The target is the BREX-3 system P-loop-containing protein BrxF, from Rhodospirillales.

Target sequence: MQDIGVVLQEITDVAGTYHRLLLLVGRVPAETSQCIEAVAAHLDRPVLNLNAELSSALLEVPHRQRQLKAHKVVGDIIDGGPADIVLFDHTDILFSPSLRLDALALLKSLSRNKTVVATWSGTAKDGKLRHAEEWHPEYQSHAIEDIKVITVDQGERWAGRPMLGERLRHEVR

Starting nanobody, with both chains numbered sequentially: QVQLVESGGGLVQPGRSLRLSCAASGYDFSKNPMAWYRQAPGKQRELVASIRNEEYIVYADSVKGRFTISRDNGKNTVYLQMNSLKPEDTAVYYCNVLLSEYWGQGTQVTVSS

In silico complex, binder last:
Amino acid sequence: MQDIGVVLQEITDVAGTYHRLLLLVGRVPAETSQCIEAVAAHLDRPVLNLNAELSSALLEVPHRQRQLKAHKVVGDIIDGGPADIVLFDHTDILFSPSLRLDALALLKSLSRNKTVVATWSGTAKDGKLRHAEEWHPEYQSHAIEDIKVITVDQGERWAGRPMLGERLRHEVR
Amino acid sequence: QVQLVESGGGLVQPGRSLRLSCAASGYDFSKNPMAWYRQAPGKQRELVASIRNEEYIVYADSVKGRFTISRDNGKNTVYLQMNSLKPEDTAVYYCNVLLSEYWGQGTQVTVSS
Repeated sequence: MQDIGVVLQEITDVAGTYHRLLLLVGRVPAETSQCIEAVAAHLDRPVLNLNAELSSALLEVPHRQRQLKAHKVVGDIIDGGPADIVLFDHTDILFSPSLRLDALALLKSLSRNKTVVATWSGTAKDGKLRHAEEWHPEYQSHAIEDIKVITVDQGERWAGRPMLGERLRHEVR
Repeated sequence: QVQLVESGGGLVQPGRSLRLSCAASGYDFSKNPMAWYRQAPGKQRELVASIRNEEYIVYADSVKGRFTISRDNGKNTVYLQMNSLKPEDTAVYYCNVLLSEYWGQGTQVTVSS
């Protein structure tokens, strides 16, 4: 079981940052789900299924408009959640080729005024946050900057640096 | 309006115990998880323990088995029982309403020979 004390510490710390975003990263969905569910139970806050919420909201949107509307829809979902924190699981819809979203940029843009914790199916290694393999239509690779990341299977923490161009550092707290 | 007041800190020898208290007012105490944090000189603040209720309690690895967090909703007070104290436990200890910006002023704990 992932030590949720580390996650709670990072949730406290992220509230003072520009992008109040914490990603729980792992390749095994059951492990990331167990982690975010344990955190949510401790906090007494719901875990939102982003796949379900976003796909439901887009049903009424014509297909060619879905890319343009997705940012607004996720923002509305966040605004409709608890005032202090939103917890997302099942986030792979953000990688859908039909939506053509930059998943990390979307989450960062929507976490300026409310803390967002989301699971991320993939890896965080060598300062890069990844989803899928390079040959896959869903592939995304991002520099880990100005966000916080915990790898669920290893418990490693990554702190985004301020907007100074410095590399991400491992910090013990 | 929200107030958190810590007490119970002091200077003790290694291996001894202290009990910290945090008296809370100005909000619905029973519906909010509470936490103890600590900050040693030159270090970042770290979570020590957090409690929602008796079924949902979290400890930092460094204090498991030595520290016990508890709360009394009738007295609006959260406690931290600190046993087998080590020099590494020397810090200012802060009470916090979890997820909020409400912090106490802190109480100093010094563990020294």

The structures here are computer models, and the effects on binding are predictions scored from those modelled interfaces, not measurements.

## Proline 33 to glycine

Now, when it comes to proline 33 to glycine, predicted binding to the target gets much worse. Pro33 sits in CDR1 of the binder, where its ring rests against Leu43 of the target. The model finds no trustworthy placement for the glycine variant, so no replacement contact can be described. Glycine has no side chain to offer Leu43 and is more flexible than proline, which probably accounts for the loss. The starting design remains the incumbent.

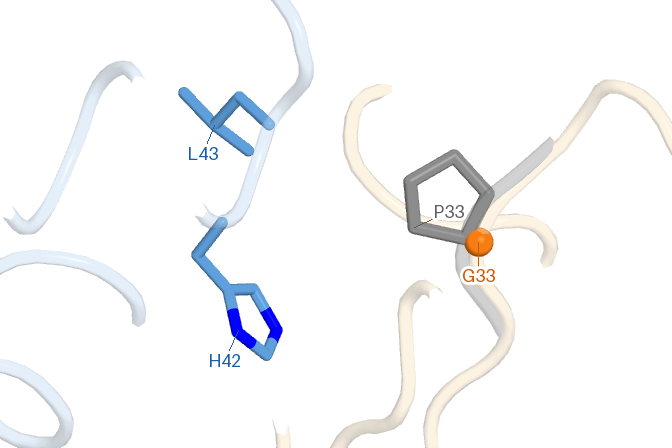
Proline 33 to glycine, laid onto the earlier design's pose, with the old side chain in gray, the new one in orange and target residues His42 and Leu43 in blue. The close-ups each come from a single predicted structure, whose polar contacts are dashed; the description keeps to bonds found in a majority of the models.

## Serine 50 to asparagine

It is serine 50 to asparagine whose consequences for binding are reported here: predicted binding holds at about the same level. In the incumbent, Ser50 in CDR2 hydrogen-bonds to the target's His42 and lies against it. Asn50 instead hydrogen-bonds to the target's Asn51 and Ser55, in a different binding pose. Both side chains are polar, and the new hydrogen bonds may make up for the lost one. With no gain, the substitution is not carried forward.

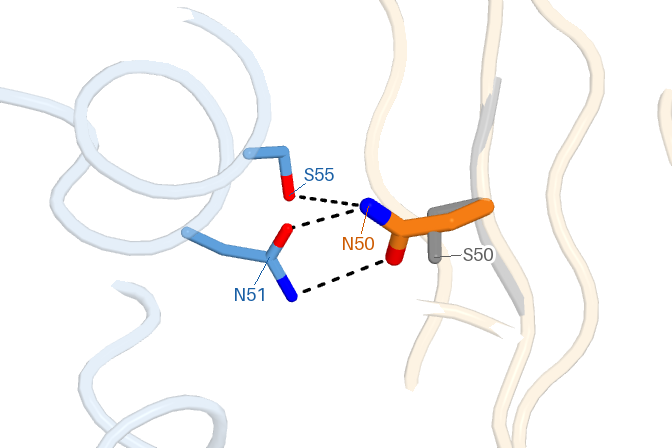
Serine 50 to asparagine, with the old binder laid onto the new pose and target residues Asn51 and Ser55 drawn.

## Leucine 98 to phenylalanine

Consider leucine 98 to phenylalanine, which is predicted to worsen binding by a large margin. Leu98 is a CDR3 residue in contact with the target's Leu43, one nonpolar side chain against another. Phenylalanine is nonpolar too, yet the model cannot place this variant with confidence. Since the greasy character is kept, the likelier problem is the larger, flat ring. The incumbent is unchanged.

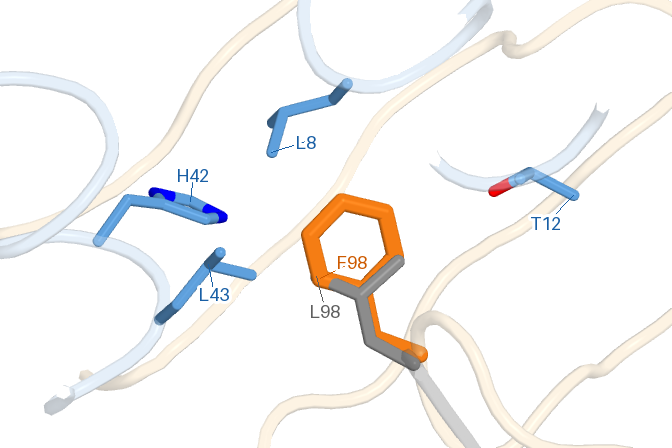
Leucine 98 to phenylalanine, laid onto the earlier design's pose, with target residues Leu8, Thr12, His42 and Leu43 drawn.

## Glutamate 101 to aspartate

Once the glutamate 101 to aspartate variant is considered, binding of the binder to the target is expected to increase relative to the running best. The gain is plain rather than large. Residue 101 is in CDR3 and has no steady contact with the target, either as glutamate or as aspartate. The substitution keeps the negative charge and shortens the side chain, but the contacts do not explain why that helps. Asp101 is carried forward, and this variant becomes the incumbent.

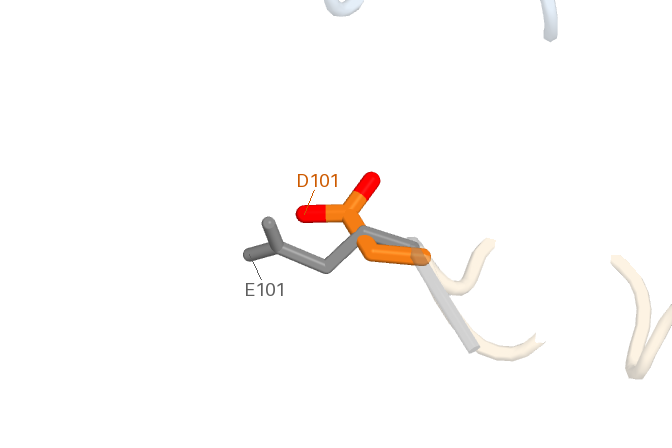
Glutamate 101 to aspartate, with no target residue close enough to be drawn.

## Serine 50 to leucine

Honestly, the serine 50 to leucine mutant looks like a long step backward in the predictions. The incumbent still has Ser50 hydrogen-bonded to the target's His42. Leucine is bulkier and cannot form a side-chain hydrogen bond, and the variant gets no reliable pose. Either the size or the lost polarity could be responsible, and this result alone cannot separate them. Serine stays.

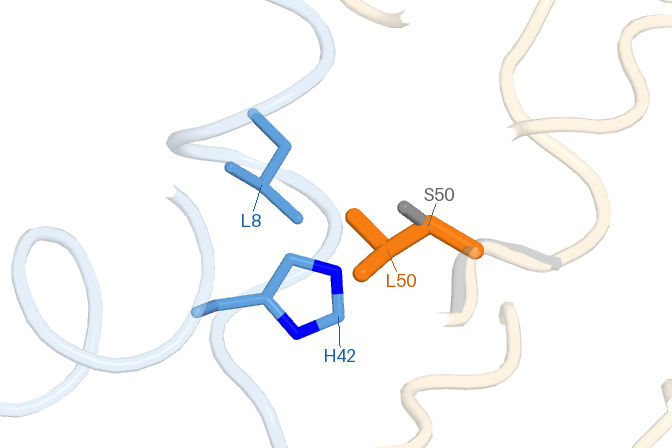
Serine 50 to leucine, laid onto the earlier design's pose, with target residues Leu8 and His42 drawn.

## Serine 50 to alanine

Predicted binding verdict, serine 50 to alanine in the binder: much worsened. Alanine is about as small as serine but lacks the hydroxyl, so it cannot keep the side-chain hydrogen bond to the target's His42. The model again fails to settle on a dependable arrangement. Because bulk is hardly an issue here, the missing hydroxyl is the likely cause. The incumbent keeps Ser50.

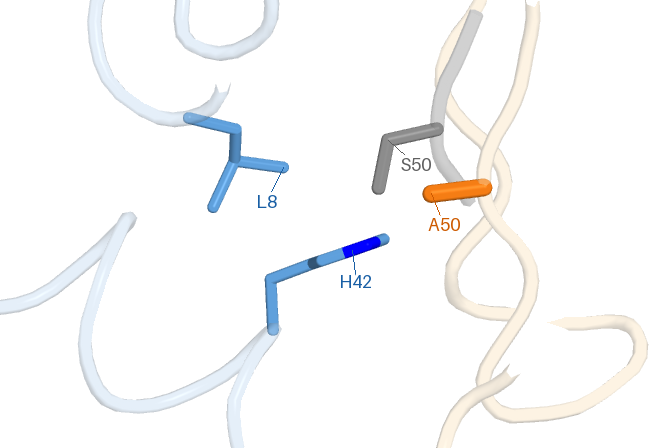
Serine 50 to alanine, with target residues Leu8 and His42 drawn.

## Tyrosine 56 to aspartate

Now, when it comes to tyrosine 56 to aspartate, binding to the target is predicted to get much worse. Tyr56, in CDR2, lies against the target's Ala41. Asp56 gives up that contact and turns to the target's His42, touching it and forming a hydrogen bond. Meanwhile the binder's Arg52 loses its salt bridge with the target's Asp44. The new hydrogen bond probably does not repay the loss of the aromatic ring and the salt bridge. The incumbent stands.

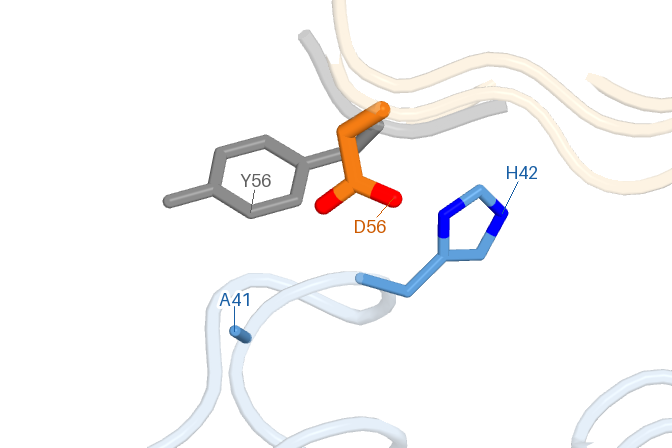
Tyrosine 56 to aspartate, with target residues Ala41 and His42 drawn.

## Leucine 99 to lysine

It is leucine 99 to lysine whose consequences for binding are reported here: predicted binding worsens greatly. Leu99, in CDR3, touches four target residues: Leu43, Arg45, Asp84 and Ile85. The lysine variant has no pose firm enough to read contacts from. A charged side chain is a poor match for Leu43 and Ile85, and it would bring positive charge near the target's own Arg45, so the loss is not surprising. Leu99 is retained.

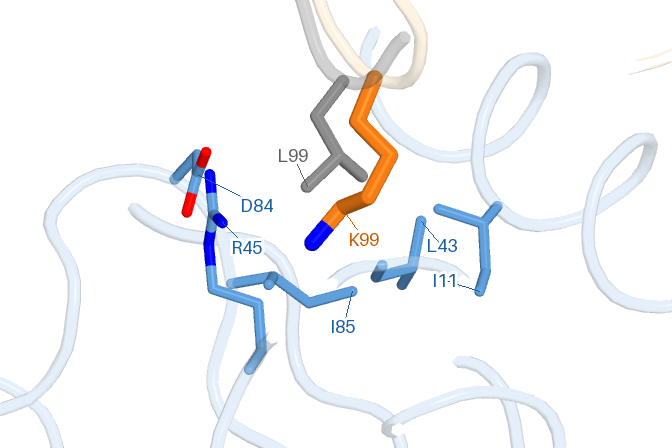
Leucine 99 to lysine, laid onto the earlier design's pose, with target residues Ile11, Leu43, Arg45, Asp84 and Ile85 drawn.

## Serine 50 to threonine

Consider serine 50 to threonine, which is predicted to worsen binding severely. Threonine retains the hydroxyl that serine uses to hydrogen-bond with the target's His42, and adds only a methyl group. Even so, the modelled placement is not reliable. The extra bulk is the plausible culprit, which suggests that a hydroxyl alone is not enough here. Serine remains in the incumbent.

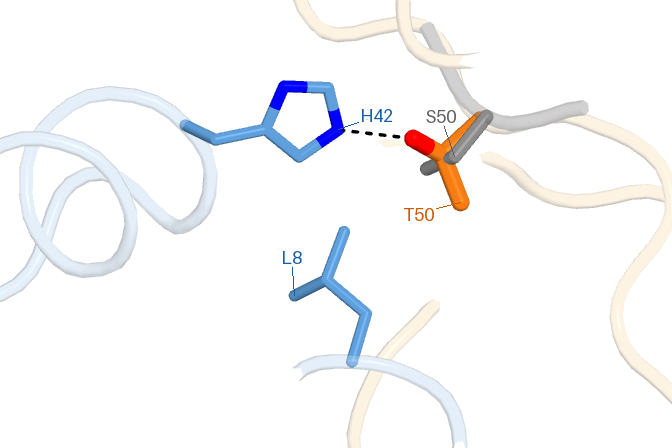
Serine 50 to threonine, with target residues Leu8 and His42 drawn.

## Tyrosine 56 to lysine

Once the tyrosine 56 to lysine variant is considered, binding of the binder to the target is expected to decrease sharply relative to the running best. Here the contact list hardly moves: Lys56 still rests against the target's Ala41, as Tyr56 does. What changes is the character of the side chain, from an aromatic ring to a flexible, positively charged chain. Losing the ring is the probable reason. The incumbent keeps its tyrosine.

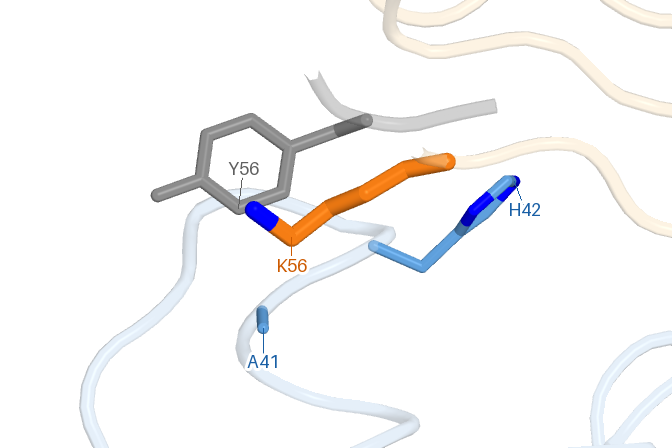
Tyrosine 56 to lysine, with target residues Ala41 and His42 drawn.

## Asparagine 32 to lysine

Honestly, the asparagine 32 to lysine mutant looks like a plain improvement in the predictions. Asn32, in CDR1, has no steady contact with the target. Lys32 comes close to the target's Arg45, which carries the same positive charge. That proximity should count against the variant if anything, so the listed contacts leave the gain unexplained. Lys32 joins Asp101 in the new incumbent.

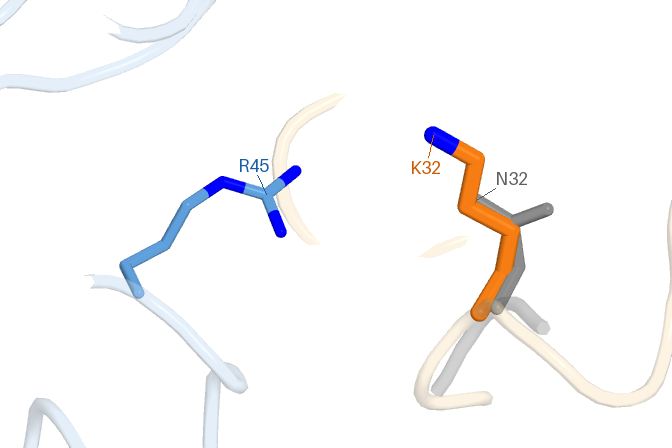
Asparagine 32 to lysine, with target residue Arg45 drawn.

## Valine 58 to isoleucine

Predicted binding verdict, valine 58 to isoleucine in the binder: worsened, though not drastically. Val58, at the end of CDR2, touches the target's Ile4, Leu8 and His42, and Ile58 touches the same three. Both side chains are nonpolar, and isoleucine is just one carbon larger. A snug site with little room for that carbon would fit the result. Valine is kept.

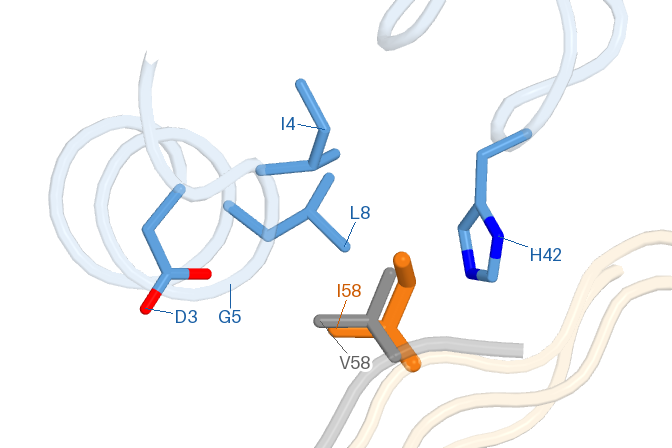
Valine 58 to isoleucine, with target residues Asp3, Ile4, Gly5, Leu8 and His42 drawn.

## Arginine 52 to asparagine

Now, when it comes to arginine 52 to asparagine, predicted binding to the target gets much worse. In the incumbent, Arg52 of CDR2 hydrogen-bonds to the backbone of the target's Ala41, touches His42 and Asp44, and forms a salt bridge with Asp44. Asn52 keeps the backbone hydrogen bond, adds one to the backbone of His42 and still touches His42, but loses Asp44. Nearby, the binder's Pro33, Ser50 and Tyr56 lose their contacts with Leu43, His42 and Ala41 respectively. A neutral side chain cannot form the salt bridge, which probably contributes to the loss. The incumbent is unchanged.

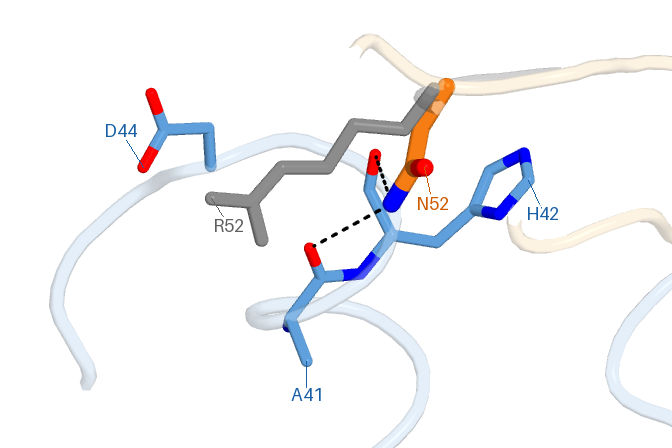
Arginine 52 to asparagine, with target residues Ala41, His42 and Asp44 drawn.

## Isoleucine 51 to glutamine

It is isoleucine 51 to glutamine whose consequences for binding are reported here: predicted binding worsens by a wide margin. Ile51 is in CDR2 and has only a glancing contact with the target's His42, as does Gln51. The pose shifts, however. Direct contact explains little, so the cost may come from putting a polar side chain where a nonpolar one had been. Isoleucine stays.

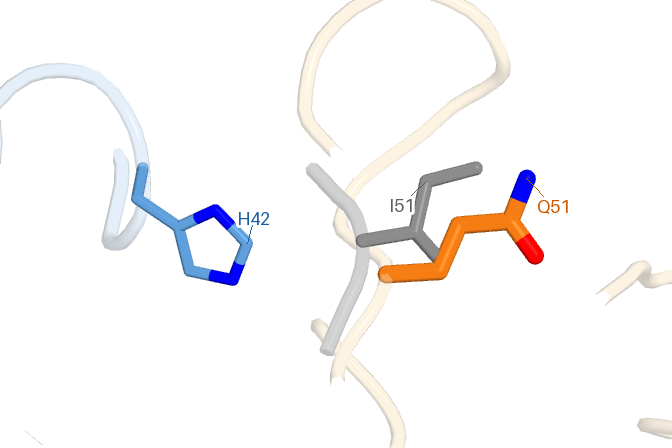
Isoleucine 51 to glutamine, with target residue His42 drawn.

## Leucine 98 to histidine

Consider leucine 98 to histidine, which is predicted to worsen binding heavily. Leu98 touches the target's Leu43, whereas His98 touches Leu8 instead. The neighboring binder residue, Leu99, gains Ile11 but loses Arg45 and Asp84. Histidine's more polar ring is probably a poorer partner than leucine for this nonpolar surface. The incumbent keeps Leu98.

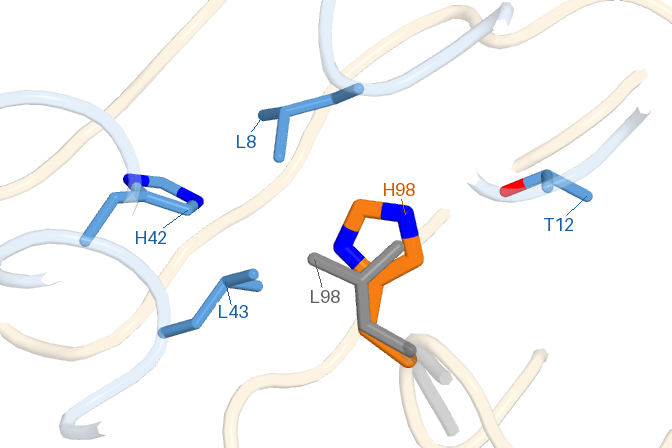
Leucine 98 to histidine, with target residues Leu8, Thr12, His42 and Leu43 drawn.

## Arginine 52 to lysine

Once the arginine 52 to lysine variant is considered, binding of the binder to the target is expected to decrease strongly relative to the running best. Lys52 preserves most of what Arg52 does: the hydrogen bond to the backbone of the target's Ala41, the contact with Asp44 and the salt bridge to it. Only the contact with His42 disappears. Positive charge alone therefore seems insufficient, and arginine's larger, flatter charged group may be what suits this spot. Arg52 remains.

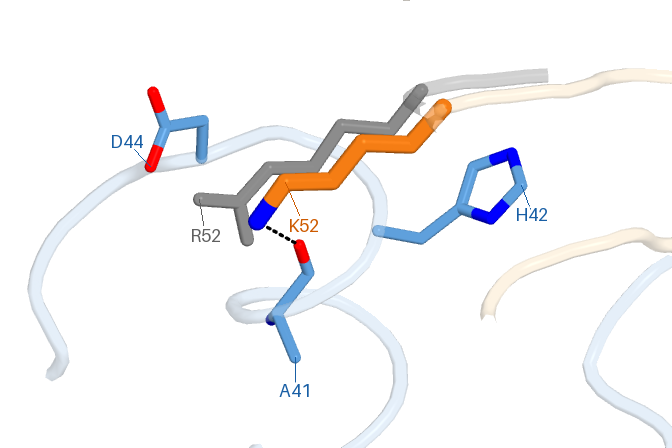
Arginine 52 to lysine, with target residues Ala41, His42 and Asp44 drawn.

## Leucine 99 to phenylalanine

Honestly, the leucine 99 to phenylalanine mutant looks like a big step backward in the predictions. Phe99 still touches the target's Leu43 and adds Leu8 and Ile11, but gives up Arg45, Asp84 and Ile85. Elsewhere, the binder's Leu47 loses its contact with Gly5. The side chain is still nonpolar, so the larger ring is the likely reason for the changed contacts. The substitution is not carried forward.

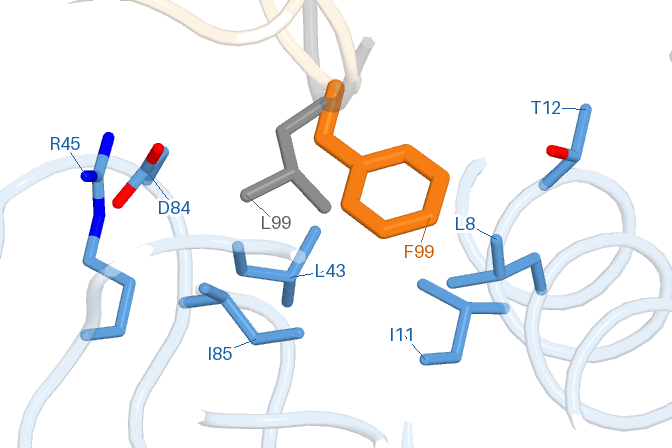
Leucine 99 to phenylalanine, with target residues Leu8, Ile11, Thr12, Leu43, Arg45, Asp84 and Ile85 drawn.

## The resulting design

The best design overall is the incumbent carrying glutamate 101 to aspartate and asparagine 32 to lysine. It is predicted to bind far better than the starting nanobody, and its modelled interface is confident.

Final nanobody: QVQLVESGGGLVQPGRSLRLSCAASGYDFSKKPMAWYRQAPGKQRELVASIRNEEYIVYADSVKGRFTISRDNGKNTVYLQMNSLKPEDTAVYYCNVLLSDYWGQGTQVTVSS

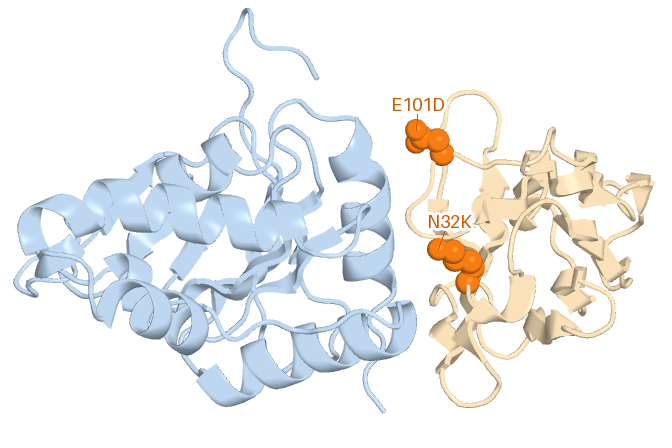
The whole final complex, with the target in pale blue, the binder in pale orange and the side chains that differ from the start as orange spheres.

## What this target wants from a binder

The predictions favor compact nonpolar side chains against the target's nonpolar surface. Leucine at binder positions 98 and 99 meets Leu43, and Leu99 also reaches Ile85. Phenylalanine fares much worse at both, as do histidine at 98 and lysine at 99. Valine suits position 58, beside Ile4 and Leu8, where even isoleucine costs something. Proline is favored over glycine at 33, and isoleucine over glutamine at 51.

Around the target's Ala41, His42 and Asp44, the demands are more specific. Position 50 favors a small side chain with a hydroxyl: alanine, threonine and leucine all fall far behind serine, while asparagine holds level only by adopting another pose. Position 52 favors arginine, since neither lysine's charge nor asparagine's hydrogen bonds suffice. Position 56 favors tyrosine over aspartate or lysine.

The two gains, Asp101 and Lys32, each came from a single substitution, but Lys32 was tried only with Asp101 already present. Neither is explained by its contacts, so they are better treated as useful starting points than as general rules. What the predictions advise against is adding bulk at positions 50, 58, 98 and 99, putting charge at 56 or 99, or giving up Arg52.